# Fitting a helical minibinder to a mixed aromatic and charged surface

This site poses a problem of mixed chemistry. Aromatic rings and methionines from the target's strands, helices and loops lie beside acidic and basic side chains, so a binder has to cover greasy surface without stranding polar groups.

The target is a Pseudomonadota protein, possibly a single domain, annotated as "RNA signal recognition particle 4.5S RNA".

Target sequence: MSYVWGFLVAVPEENKAAYIESAGKSWPLFRDYGATAHWECWEEDVPEGEVTSFPMAVKREPGEKVVFSWVVFPDKATATRCHESFGNDRRWDDLSMPFDGKRMVYGYFDQVFAQTA

Starting binder, 88 residues: LEDGPLWFMIRTSADRLKEKGVVVSEKEKEAVVKAALKVEDDDDEALDRIEEAFVKRAAPDGDPDVIDIARNFMRFARRFRKKVKREQ

In silico complex, binder last:
């Protein structure tokens, strides 16, 4: 059963290019540790909401856009080894995260349904 | 900037300590990192003292699983200090 590393972040719009560049630099690292897919989705039309919303979840501030992201691993053991590599592989240390990491939402999910066309 | 994968690893290490019953508050995370940042560049012994104090606080009964997580927390905090100093 695939295992998903999910993220929501609020990225200043002026940092979009830097964000995409950093995502591109991170992919070889994720792949080396067994990731099978990496998606980064930039806010296009996201409702503000009343009870809850993507903007509320990340405490988006003026000038920021929500990014909805995930990394797919074949199983939990692989994802765990990738997470542990952050402490052992110095290549992670130099990646840029051009957003407020304190407001980043993260979690780990079992992929309970998937279909692709 | 000062936020990045190293701060994320500090967060995840604290989350893992909480799973073991050891709560590291936001104030405590910031205090430990701030203390490390104040240490002179070539004073590794002071950094070691900060680390041992944190490990002893986190694992007073010497649980090796808790010790490992606490040492990882400190490893990321010390790397964060190194990155901040390099960027200055």

All structures and effects here are computed, by comparing predicted interfaces, and none is measured. Each design makes substitutions in the best binder so far, called the reference.

## 1. Positions 79 and 83

Arginine 79 to tyrosine with lysine 83 to alanine, both in helix 4, is predicted to be harmful. In the reference, Arg79 hydrogen-bonds to the backbone of target Gly87, while Lys83 only grazes target Asp93. The variant cannot be placed reliably, so its contacts are unknown, and the reference stays.

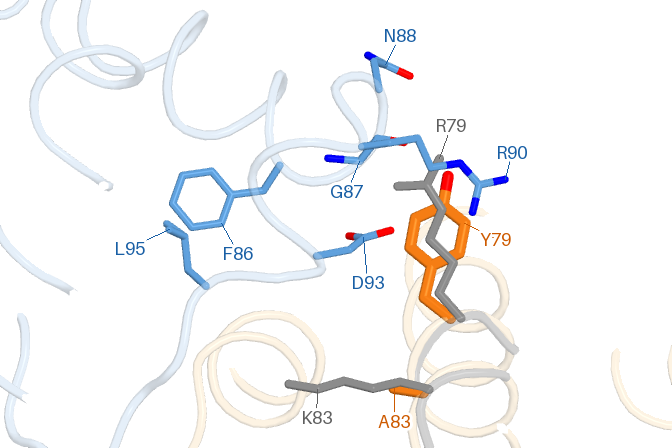
Arginine 79 to tyrosine and lysine 83 to alanine, laid onto the earlier pose near target Gly87, Arg90 and Asp93, with old side chains gray, new ones orange and target residues blue. Dashes in these pictures mark polar contacts in a single prediction; only those that persist from model to model count as bonds in the text.

## 2. Positions 9 and 30

Changing methionine 9 to glutamine in helix 1 and glutamate 30 to lysine in helix 2 is predicted to be harmful. Met9 rests against target His83 and Phe86, whereas Glu30 has no regular partner. No dependable binding mode emerges, perhaps because a polar amide suits those rings less well than methionine does.

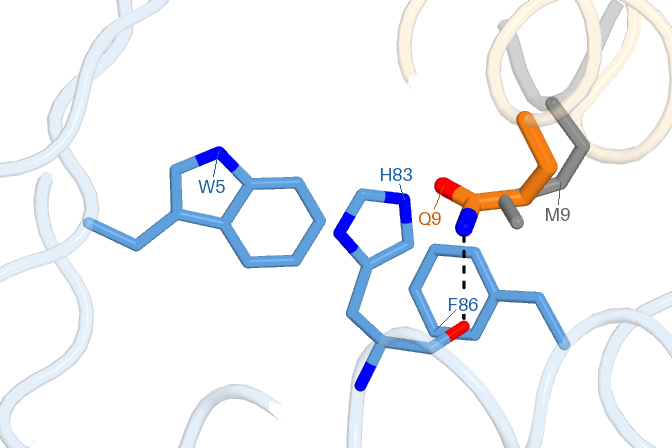
Methionine 9 to glutamine, with target Trp5, His83 and Phe86.

## 3. Positions 11 and 76

For arginine 11 to proline in helix 1 and phenylalanine 76 to isoleucine in helix 4, the prediction is harmful. Arg11 hydrogen-bonds to the backbone of target Gly101 and Met104, and Phe76 covers target Phe86 and Gly87. Proline cannot donate those bonds and tends to break helices, while isoleucine lacks a flat ring. Either could explain why the variant's position is uncertain.

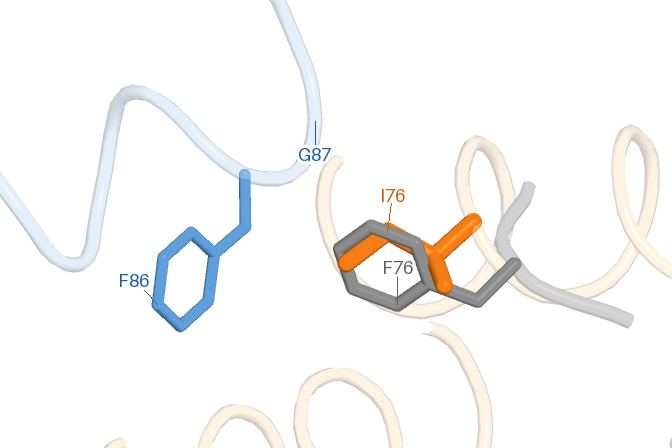
Phenylalanine 76 to isoleucine, with target Phe86 and Gly87.

## 4. Positions 8 and 9

Phenylalanine 8 to isoleucine plus methionine 9 to glutamine is predicted to be harmful. Phe8, in helix 1, nestles among target Phe7, Met104 and Tyr106, so this design alters neighbouring hydrophobic contacts together. As in design 2, which also has Gln9, the complex is poorly defined. That casts suspicion on glutamine without isolating it.

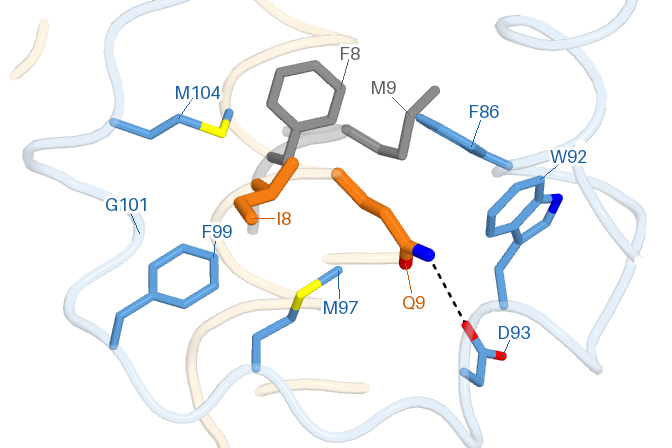
Phenylalanine 8 to isoleucine and methionine 9 to glutamine, with target Phe86, Trp92, Met97 and Met104.

## 5. Positions 6, 75 and 86

Together, leucine 6 to isoleucine, arginine 75 to histidine and arginine 86 to serine are predicted to be harmless, leaving things about level. Position 6 in helix 1 skims target Asp93 either way, and position 86 in helix 4 stays free. Earlier in that helix, His75 only brushes target Gly87 and Asn88, so the bond from Arg75 to the Gly87 backbone appears dispensable here. The reference is unchanged.

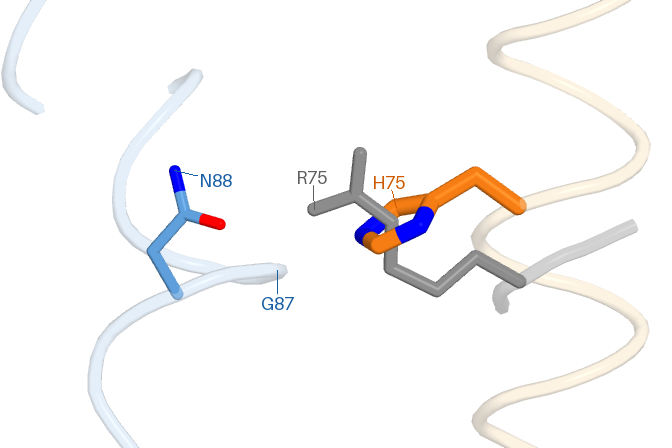
Arginine 75 to histidine, with target Gly87 and Asn88.

## 6. Positions 3, 8 and 79

The combination of aspartate 3 to threonine, phenylalanine 8 to leucine and arginine 79 to methionine is predicted to be harmful. Asp3, in the opening loop, bonds to the backbone of target Gly101 but lies near the like charge of target Asp100. Arg79 similarly lies near target Arg90. Removing those repulsions may not repay the loss of polar groups and the Phe8 ring, though no trustworthy placement is available to check.

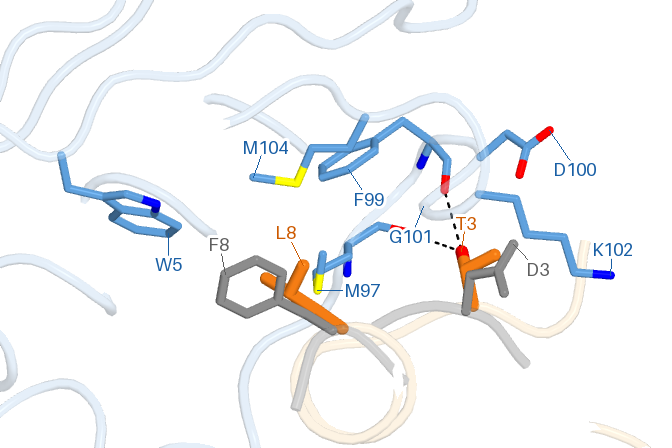
Phenylalanine 8 to leucine and aspartate 3 to threonine, with target Trp5, Asp100, Gly101 and Met104.

## 7. Positions 2, 5 and 13

Glutamate 2 to lysine, proline 5 to leucine and serine 13 to threonine are predicted to be strongly helpful. In the opening loop, Lys2 reaches target Asp100, where Glu2 had no partner. In helix 1, Pro5 touched target Phe86 and Met97, and Leu5 now meets Leu95 and Met97. Thr13 just reaches target His83.

Binder Gly4 also gains backbone hydrogen bonds with target Met97 and Phe99, and Asp3 leaves Asp100 and bonds to target Ser96. A better fit along this target loop is the likely gain, although no single substitution can be credited. All three enter the new reference.

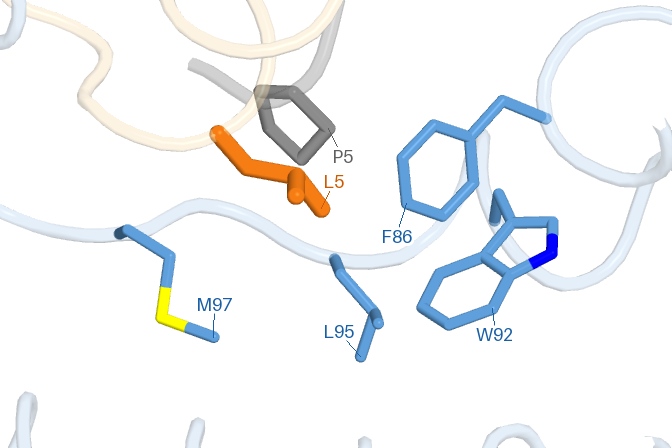
Proline 5 to leucine, with target Phe86, Trp92, Leu95 and Met97.

## 8. Positions 15, 76 and 82

With aspartate 15 to glycine, phenylalanine 76 to methionine and lysine 82 to serine, the predicted effect is very harmful. Gly15 loses the hydrogen bond from helix 1 to target Tyr106, and glycine may also loosen the helix. In helix 4, Met76 keeps the Phe86 and Gly87 contacts without a ring. Ser82 removes a repulsion with target Arg90, but any benefit is outweighed.

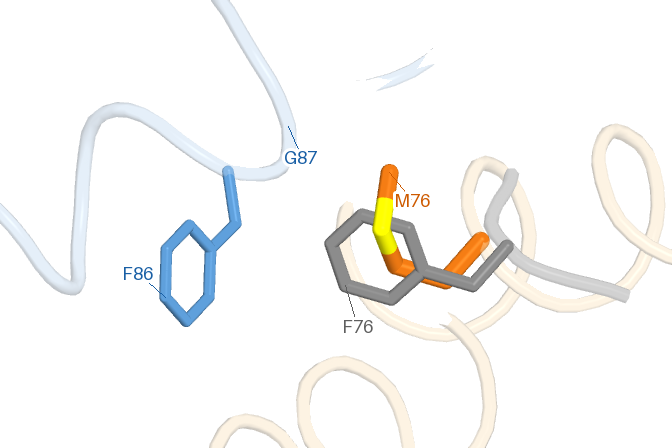
Phenylalanine 76 to methionine, with target Phe86 and Gly87.

## 9. Positions 7, 72 and 79

Tryptophan 7 to phenylalanine, asparagine 72 to alanine and arginine 79 to asparagine are predicted to be harmful. Phe7 in binder helix 1 still lies against target Gly101 and Lys102, and Ala72 in helix 4 gains a contact with Gly87. In this reference, Arg79 forms a salt bridge with target Asp93 and bonds to the Phe86 backbone. Short, neutral Asn79 keeps only a hydrogen bond to Asp93, a plausible source of the loss.

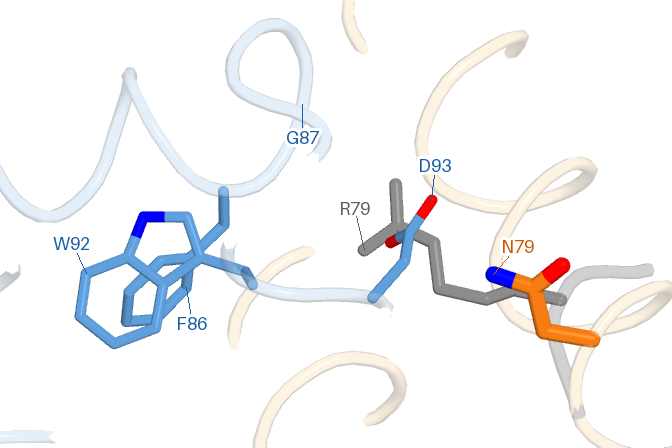
Arginine 79 to asparagine, with target Phe86, Gly87, Trp92 and Asp93.

## 10. Positions 79 and 83

Pairing arginine 79 to tyrosine with lysine 83 to phenylalanine is predicted to be severely harmful. Lys83 by now donates hydrogen bonds to the backbone of target Asp93 and Leu95. Neutral rings can replace neither its ammonium group nor the Arg79 salt bridge, which may be why this variant finds no convincing position.

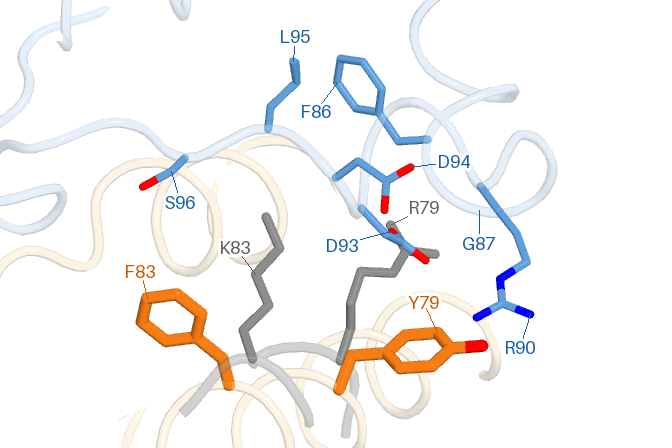
Arginine 79 to tyrosine and lysine 83 to phenylalanine, with target Phe86, Arg90, Asp93 and Leu95.

## 11. Positions 3 and 76

Aspartate 3 to glutamate and phenylalanine 76 to leucine look conservative, and are predicted to be harmful. The longer Glu3 loses the hydrogen bond to target Ser96, and neighbouring Lys2 lets go of Asp100. Leu76 retains its partners, Phe86 and Gly87. Side-chain length and shape apparently matter even when charge and hydrophobicity are kept.

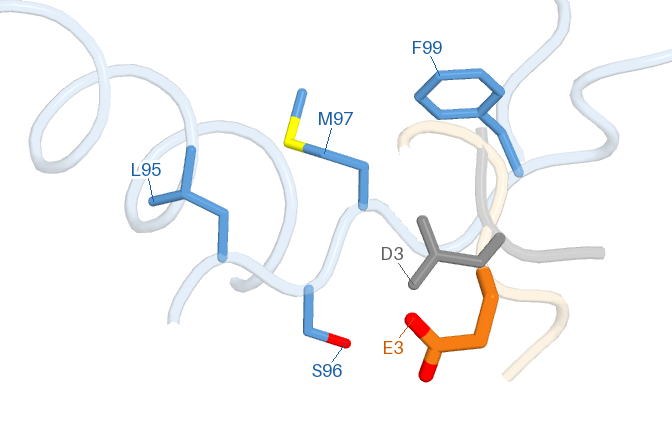
Aspartate 3 to glutamate, with target Leu95, Ser96, Met97 and Phe99.

## 12. Positions 7 and 76

The prediction for tryptophan 7 to glutamate with phenylalanine 76 to tyrosine is harmful. Glu7 keeps target Gly101 but loses Lys102 despite their opposite charges, suggesting that the indole's broad surface is more useful there. Tyr76 adds hydrogen bonds to the backbone of target Phe86 and Gly87, yet the design still falls behind.

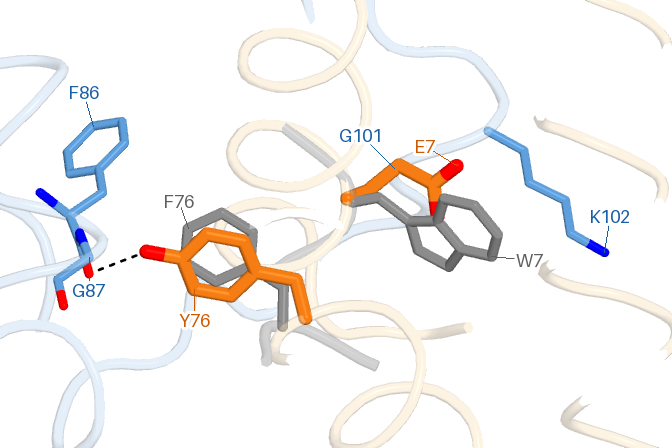
Phenylalanine 76 to tyrosine and tryptophan 7 to glutamate, with target Phe86, Gly87, Gly101 and Lys102.

## 13. Positions 12 and 13

Threonine 12 to serine with threonine 13 to serine, both in helix 1, is predicted to be helpful. Ser12 keeps the hydrogen bond to target His83 but gives up contact with Tyr106, while position 13 stays marginal. Binder Asp15 gains a bond to target Tyr108, and binder Glu19 a salt bridge with target Lys76. Smaller side chains may let this end of the helix settle better, although the Lys2 contact with Asp100 disappears. Both serines join the reference.

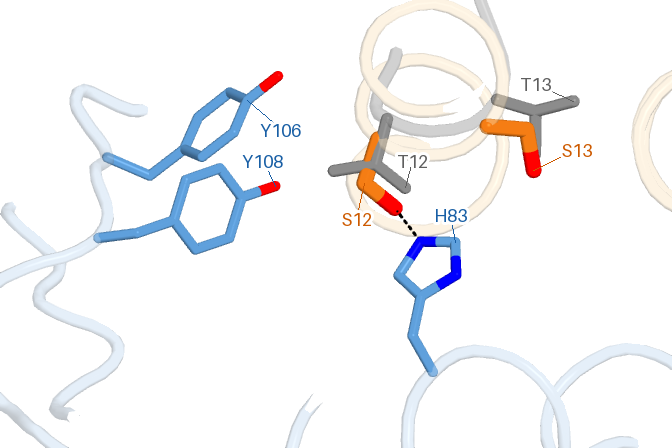
Threonines 12 and 13 to serine, with target His83, Tyr106 and Tyr108.

## 14. Positions 5, 8 and 9

Leucine 5 to methionine, phenylalanine 8 to methionine and methionine 9 to tryptophan are predicted to be highly harmful. Met5 trades target Leu95 for Trp92, and Trp9 keeps the partners of Met9. Binder Phe8 touches target Trp5, Phe7, Phe86, Met104 and Tyr106, but Met8 misses Phe7 and Tyr106. The new Asp15 and Glu19 interactions vanish too. Hydrophobicity alone does not seem enough for this aromatic patch.

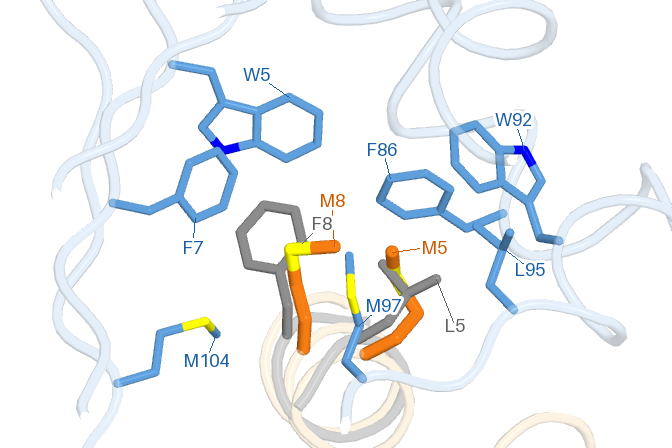
Phenylalanine 8 and leucine 5 to methionine, with target Trp5, Phe7, Phe86, Leu95 and Met97.

## 15. Positions 3 and 75

A strongly harmful effect is predicted for aspartate 3 to proline with arginine 75 to methionine. Pro3 loses the contact with target Ser96 and the bond to the Met97 backbone, and the adjacent Gly4 loses its backbone pairing. Met75 touches target Gly87 without bonding to it. Since design 5 tolerates losing that bond, proline is the likelier culprit.

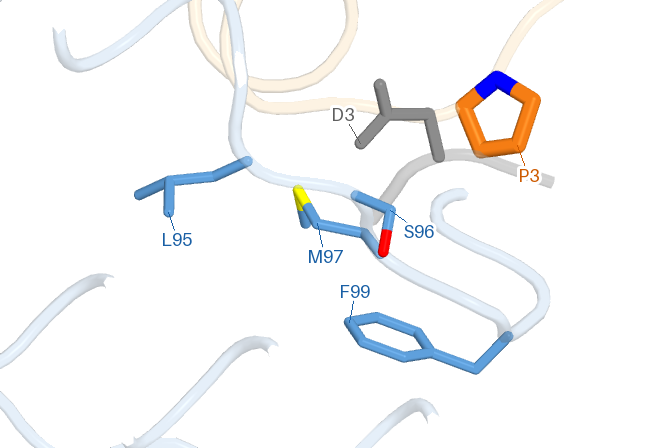
Aspartate 3 to proline, with target Leu95, Ser96, Met97 and Phe99.

## 16. Positions 5, 8 and 79

Leucine 5 to valine, phenylalanine 8 to tyrosine and arginine 79 to tyrosine are predicted to be harmful. The shorter Val5 no longer reaches target Leu95, Tyr8 loses target Phe7, and Tyr79 replaces the Asp93 salt bridge with a bond to that residue's backbone. Binder Ser12 also leaves His83. The cost may be spread across these changes.

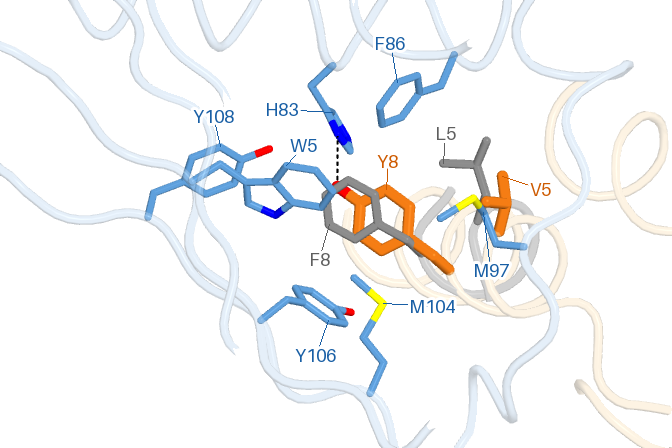
Phenylalanine 8 to tyrosine and leucine 5 to valine, with target Trp5, Phe86, Met97, Met104 and Tyr106.

## 17. Positions 13 and 36

Serine 13 to threonine with alanine 36 to leucine is predicted to be strongly helpful. Position 13 still only skims target His83, and position 36 in helix 2 has no lasting target contact before or after. Elsewhere, Lys2 regains Asp100 and pairs with the Gly101 backbone, while Leu5 trades Leu95 for Phe86.

The substituted residues' own contacts do not explain the gain. Leu36 might improve the binder's internal packing, but that is conjecture. Both substitutions are kept.

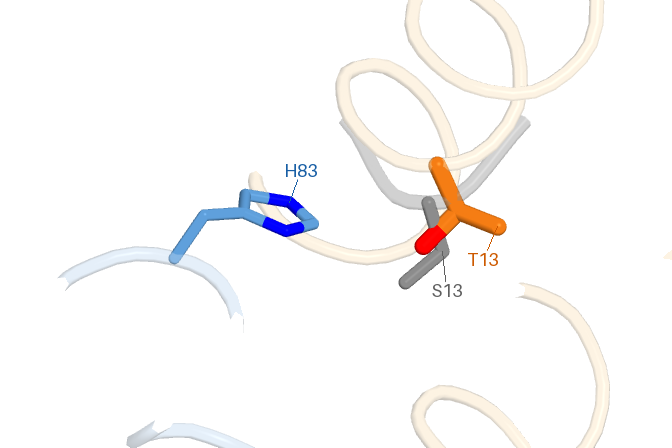
Serine 13 to threonine, with target His83.

## What the predictions favor

Design 17 is the best overall, with a confidently modelled interface predicted to be far better than the starting one. It carries Lys2, Leu5, Ser12, Thr13 and Leu36.

Final sequence: LKDGLLWFMIRSTADRLKEKGVVVSEKEKEAVVKALLKVEDDDDEALDRIEEAFVKRAAPDGDPDVIDIARNFMRFARRFRKKVKREQ

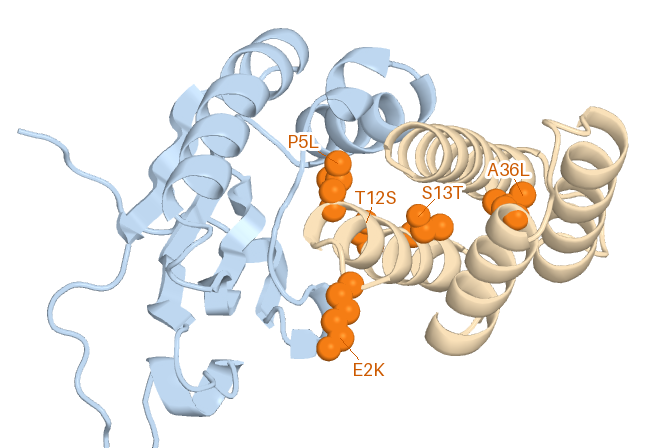
The whole final complex, with the target pale blue, the binder pale orange and side chains that differ from the start as orange spheres.

Because substitutions come in groups, single-position preferences are inferences. The predictions favor a hydrophobic centre: binder Phe8 in the target's aromatic patch, Leu5 against Met97, Met9 and Phe76 against Phe86, and Trp7 over Gly101 and Lys102.

Around that centre they favor polar groups of suitable reach. Binder Lys2 pairs with target Asp100, Asp3 and Gly4 bond to the Met97 backbone, and Arg11 bonds to the backbone of Gly101 and Met104. A small hydroxyl at position 12 serves target His83, Asp15 meets Tyr106 and Tyr108, and Glu19 meets Lys76. On helix 4, basic Arg79 and Lys83 hold the target's Asp93 region.

The predictions disfavor designs with proline at 3 or 11, glutamine at 9, glycine at 15, a neutral residue at 79, or any of the tested replacements for Phe8 and Phe76.